Designing a nanobody against an antiterminator Q family protein

How do you grip a largely helical surface where oily side chains lie right beside charged ones? A binder has to cover the former without stranding the latter. That is the problem posed by our target, an antiterminator Q family protein from Hafnia, possibly just one domain of it. All structures here are computed, and every effect on binding is a model's judgement of the interface, with nothing measured.

The target sequence: MRDIQKVLDMWGAWVASDSNGVDWPRVAAGFKGITPPPRKSRQQCCDDDGIAIDTAVGRLKNHNYDSYELLILYYVLRVPFRKIGKMKHCSDTHICKRIQAAEGFIDGCLAMAGITLELDC

The starting nanobody: QVQLVESGGGLVQAGGSLRLSCAASGFTFDPYTMAWYRQAPGKEREWVAAILYSLGITKYADSVKGRFTISRDNAKNTVYLQMNSLKPEDTAVYYCYVDSYSGYWGQGTQVTVSA

Numbering runs sequentially along each chain, without an antibody scheme. Substitutions are always in the binder, and each round is built on and compared with the best design so far, the reference.

We begin with T33S/L55F, a far poorer predicted binder. In CDR1, Thr33 packs against the target's Ile51 and hydrogen-bonds to its Asp54, whereas serine hardly reaches the surface. In CDR2, Leu55 rests on the target's Trp24, Val27 and Ile72. Phenylalanine touches more of that patch, but its neighbours lose contacts, suggesting that the ring displaces the loop.

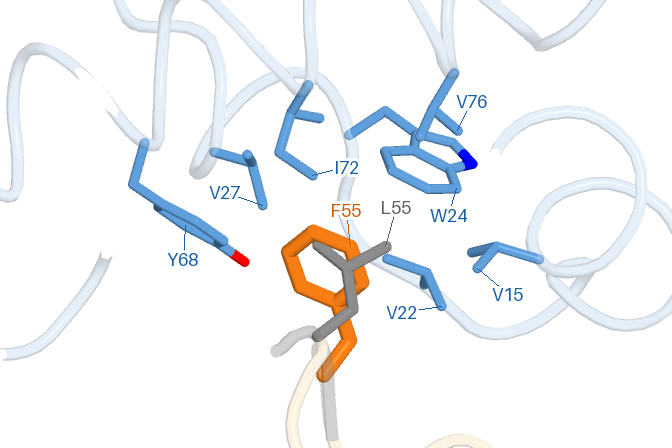
L55F near the target's Trp24, Val27 and Ile72, with the old side chain gray, the new one orange and target residues blue. In every panel, a dashed line is a polar contact in that particular model; the text goes by what most predictions agree on, which may be fewer bonds.

T33Q/S102E is predicted to be harmless, with no real gain. Glutamine keeps the bond to the target's Asp54 and adds bonds to Thr55 and the Ile51 backbone. Perhaps offsetting that, the binder's framework residues Tyr37 and Trp47 lose their contacts. CDR3 position 102 makes no lasting contact either way.

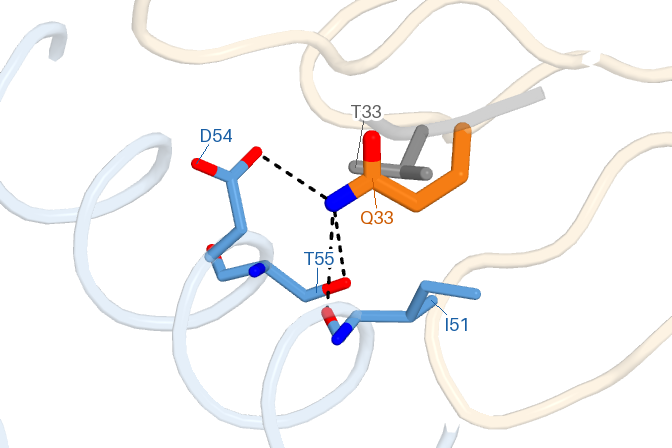
T33Q beside the target's Ile51, Asp54 and Thr55.

S54I/Y101F underperforms in silico. The binder's Ser54 bonds to the target's Asp54 and makes backbone hydrogen bonds involving Asp54, Lys61 and Tyr68. Isoleucine keeps only the backbone link to Asp54. In CDR3, Phe101 spreads beyond the target's Arg59 onto a largely nonpolar patch, evidently without rescuing the pair.

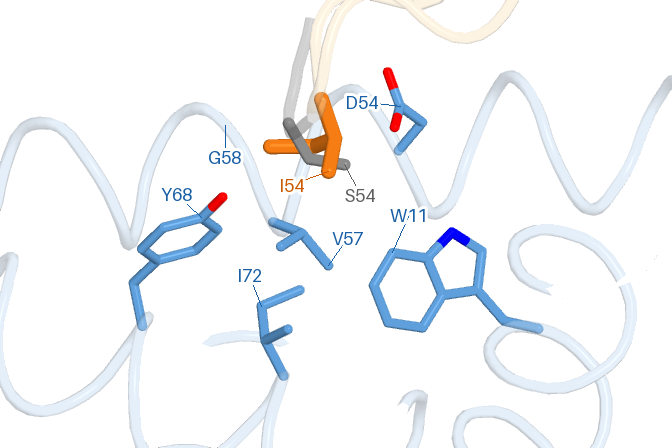
S54I among the target's Asp54, Val57 and Tyr68.

K59Y/D99T is predicted to be severely damaging. The binder's Lys59 forms a salt bridge with the target's Asp18 and bonds to Ser17 and the Trp14 backbone. Tyrosine still packs there and bonds to Trp14, but gives up the salt bridge and Ser17. Thr99 retains most of the contacts of the binder's Asp99, so the lysine is the likelier loss.

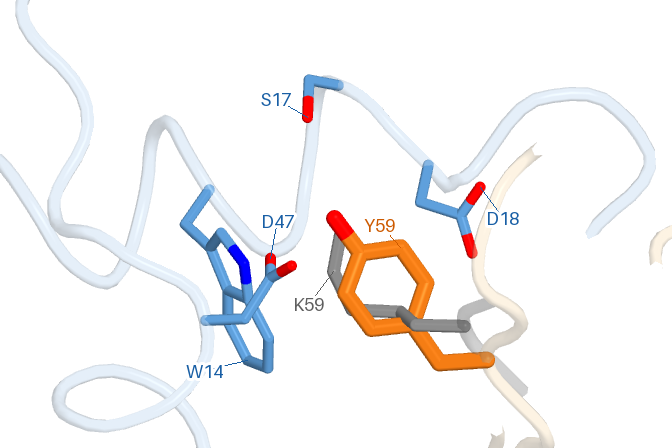
K59Y facing the target's Trp14, Ser17 and Asp18.

Y53I/L55G underperforms by a wide margin in silico. The substitutions remove the binder's Tyr53 ring, which lies on the target's Gly58 and bonds to Asn62, along with the leucine's hydrophobic side chain. The model cannot place this variant reliably, so no new contacts explain the result.

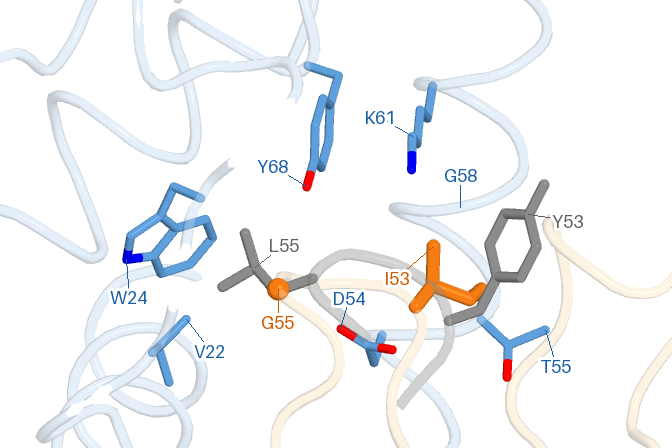
Y53I/L55G with the target's Trp24, Asp54 and Gly58.

Y53T/S54V gives a poorer predicted binder. Thr53 bonds to the target's Asp54 but falls short of Asn62. Val54 trades all the serine's hydrogen bonds for packing on the target's Trp11 and Ile72, apparently a poor exchange.

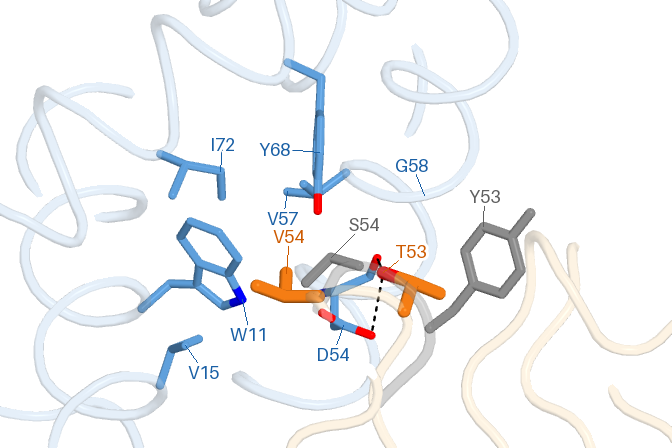
Y53T/S54V near the target's Trp11, Asp54 and Ile72.

The model calls T33N/L52Y harmful. Asn33 bonds to the target's Thr55 and Ile51 backbone instead of Asp54. Tyr52 keeps the leucine's packing on the target's Trp14 and Asp54 and adds Ile51, while the framework's Tyr37 loses its bond to the target's Asp48. Either substitution could be responsible.

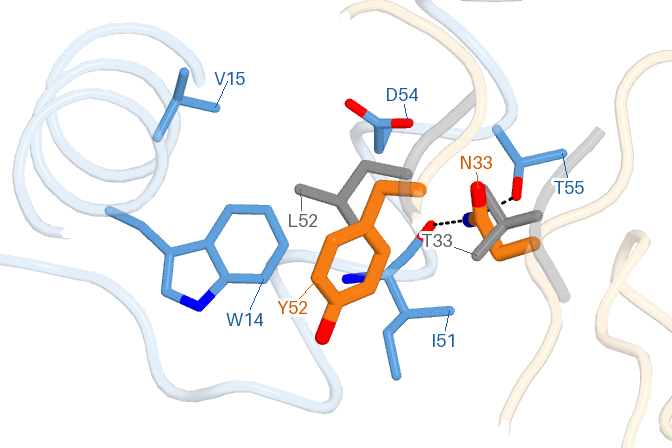
T33N/L52Y beside the target's Trp14, Ile51 and Asp54.

T33N/Y53F also underperforms in silico. Asn33 again lets go of the target's Asp54. Phe53 packs like tyrosine but, lacking the hydroxyl, cannot bond to the target's Asn62. Both lost bonds may matter.

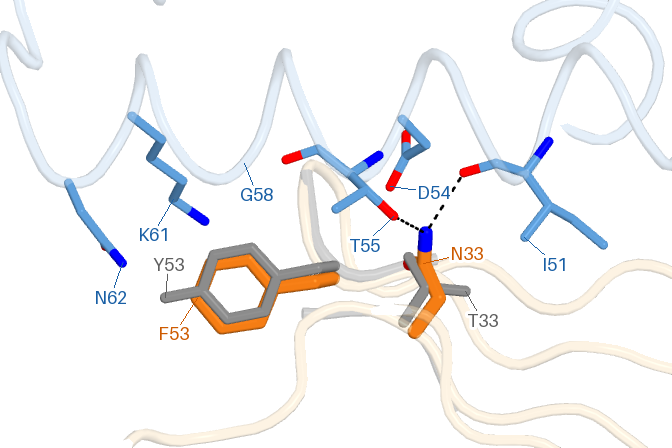
T33N/Y53F along the target's Asp54, Gly58 and Asn62.

T33N/D99S is predicted to be tolerated, leaving the reference in place. This time Asn33 does bond to the target's Asp54, and Ser99 keeps a bond to its Thr55. Asparagine at binder position 33 is therefore not always costly, and the link to Asp54 may be what counts.

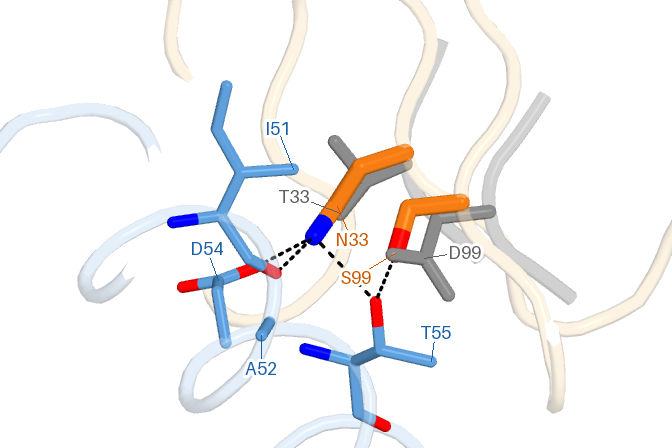
T33N/D99S near the target's Ile51, Asp54 and Thr55.

Y32G/T58S outperforms in silico and becomes the reference. In CDR1, Tyr32 lies across the target's Thr55, Gly58 and Arg59, which glycine all but vacates. The binder's Thr33 now bonds to that Thr55 and its Tyr53 packs against it, although some contacts elsewhere fade. Binder position 58 is scarcely involved before or after. Removing the ring may let the loops settle, but neither substitution is tested alone.

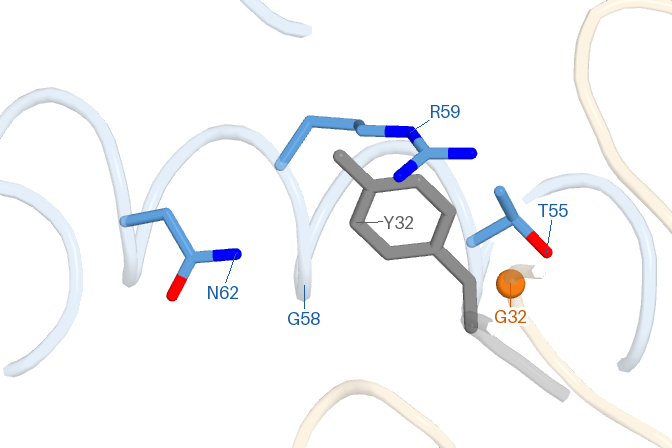
Y32G opposite the target's Thr55, Gly58 and Arg59.

S100A/Y101L is a better predicted binder, and we carry it forward along with Y32G/T58S. In the outgoing reference, both CDR3 residues only graze the target. Now Ala100 packs on the target's Ile51 and Ala52, and Leu101 nestles among its Thr55, Ala56, Arg59, Cys109 and Ala113. Nonpolar side chains seem to suit this mostly nonpolar surface, and CDR2 regains contact with the target's Lys61 and Asn62.

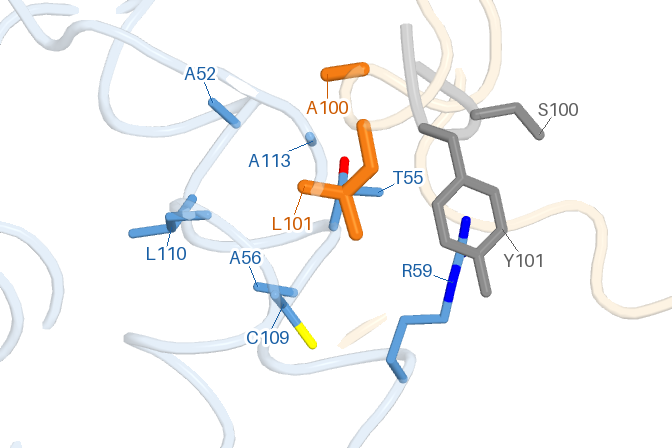
S100A/Y101L against the target's Ala52, Ala56, Cys109 and Ala113.

D30L/L55F is predicted to be very harmful. CDR1 position 30, previously without a stable contact, gains a backbone bond to the target's Arg59. Phe55 again touches more than leucine, but the binder's Tyr53 loses its link to the target's Lys61, and Leu101 slips off the target's Cys109. A wider footprint need not mean a better fit.

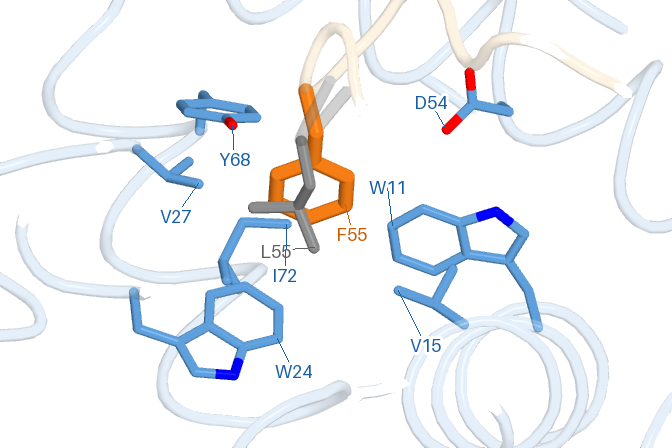
L55F among the target's Trp11, Val15, Trp24 and Ile72.

Y53E/L101Y yields a poorer predicted binder. Glu53 keeps the backbone bonds but loses the target's Asn62. Tyr101 touches only the target's Arg59, and the binder's Ala100 lifts away too, largely undoing the CDR3 packing.

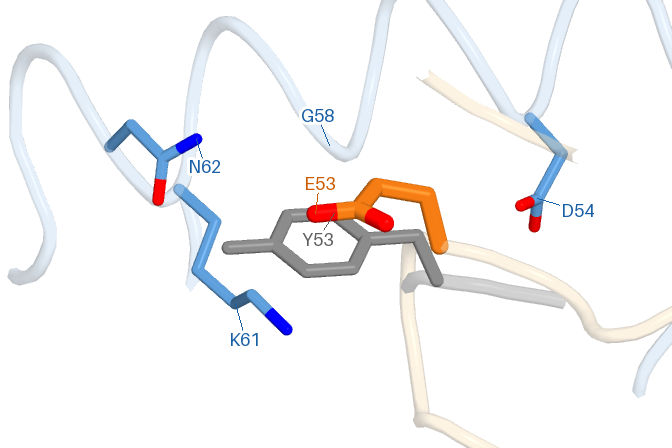
Y53E near the target's Asp54, Lys61 and Asn62.

With Y53R/L101I, the prediction is essentially unchanged, and the reference stays. Arg53 preserves the bond to the target's Asn62, despite sitting near the like charge of its Lys61. Ile101 covers the leucine's patch except for Cys109. Each seems to do enough of its predecessor's job.

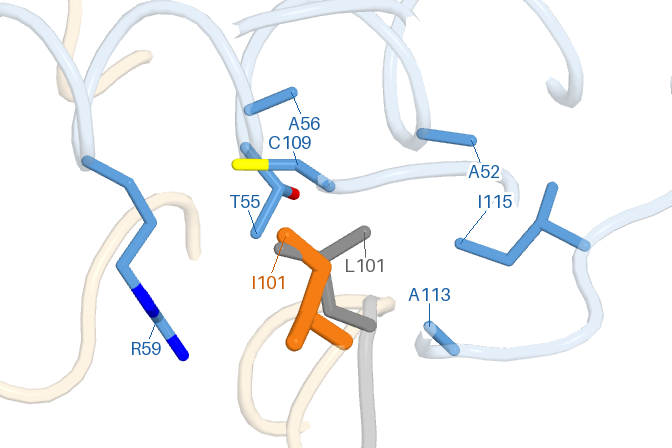
L101I beside the target's Thr55, Ala56, Arg59 and Ala113.

L52F/L55T is a much poorer predicted binder. Phe52 meets the same target residues as leucine. The smaller, more polar Thr55 of the binder keeps the target's Trp24 but loses Ile72, and its neighbour Ser54 drops a backbone bond. An underfilled hydrophobic patch is a plausible cause.

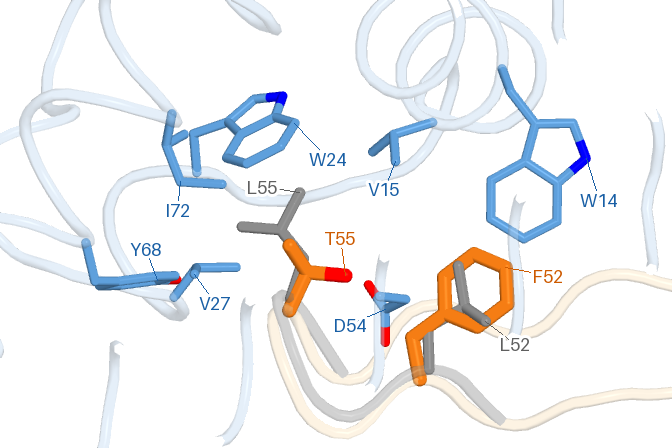
L52F/L55T near the target's Trp14, Trp24 and Ile72.

S54V/L55I is predicted to be damaging. Val54 retains the backbone bonds here, but has no hydroxyl for the target's Asp54. The binder's Ile55 shifts from the target's Ile72 toward Val15 and Val27, hinting that shape matters as well as hydrophobicity.

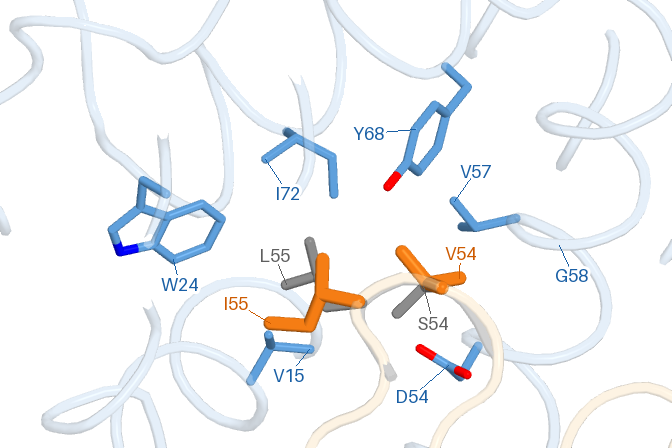
S54V/L55I among the target's Val15, Trp24, Asp54 and Ile72.

T33P/S54V falls far behind the reference in silico. Proline merely packs on the target's Thr55, and valine loses the backbone links to Lys61 and Tyr68. Neither side chain can donate a hydrogen bond, so the target's Asp54 loses two partners at once, which may explain the size of the drop.

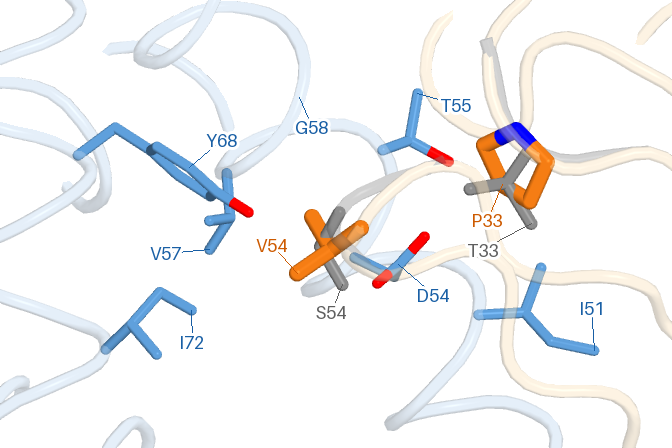
T33P/S54V around the target's Asp54 and Thr55.

Y53L/L101D underperforms in silico. Leu53 loses the target's Lys61 and Asn62, while Asp101 only brushes its Ala113, as we might expect of a charge offered to a mostly nonpolar patch. The binder's Ala100 also loses its packing, and its Asp99 loses a salt bridge to the target's Arg59.

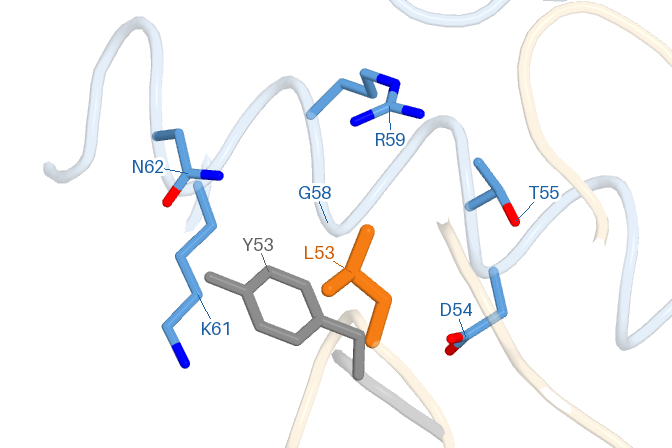
Y53L near the target's Gly58, Lys61 and Asn62.

The best design overall carries Y32G/T58S/S100A/Y101L. It is a far better predicted binder than the starting nanobody, with a confidently modelled interface.

Its sequence: QVQLVESGGGLVQAGGSLRLSCAASGFTFDPGTMAWYRQAPGKEREWVAAILYSLGISKYADSVKGRFTISRDNAKNTVYLQMNSLKPEDTAVYYCYVDALSGYWGQGTQVTVSA

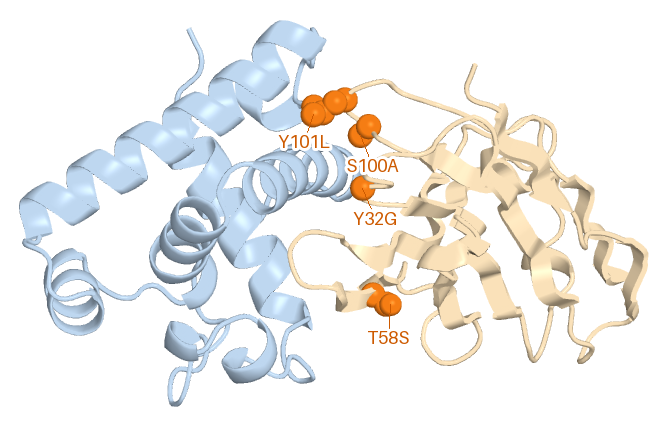
The final complex, with the target pale blue, the binder pale orange and side chains that differ from the start as orange spheres.

So what does this target want? Substitutions come in pairs, so individual preferences remain inferences. The predictions favor hydrogen-bond donors around the target's Asp54, namely serine at binder position 54 and threonine at 33, where glutamine or asparagine can sometimes serve. They favor tyrosine, or possibly arginine, at binder position 53 to reach the target's Asn62, and lysine at 59 to pair with its Asp18.

For packing, they favor leucine at binder position 52 against the target's Trp14, and at 55 against its Trp24 and Ile72. In CDR3 they favor Ala100 on the target's Ile51 and Ala52, with Leu101 or isoleucine beside its Ala56 and Ala113. Glycine at binder position 32 appears to leave useful room, while the framework's Tyr37 and Trp47 support the interface around the target's Ile51.

The predictions argue against larger, smaller or differently branched replacements for the binder's Leu55, nonpolar residues at its position 54, serine or proline at 33, tyrosine at 59, and tyrosine or aspartate at 101. Above all, they favor adding hydrophobic cover while leaving the target's charged groups their partners.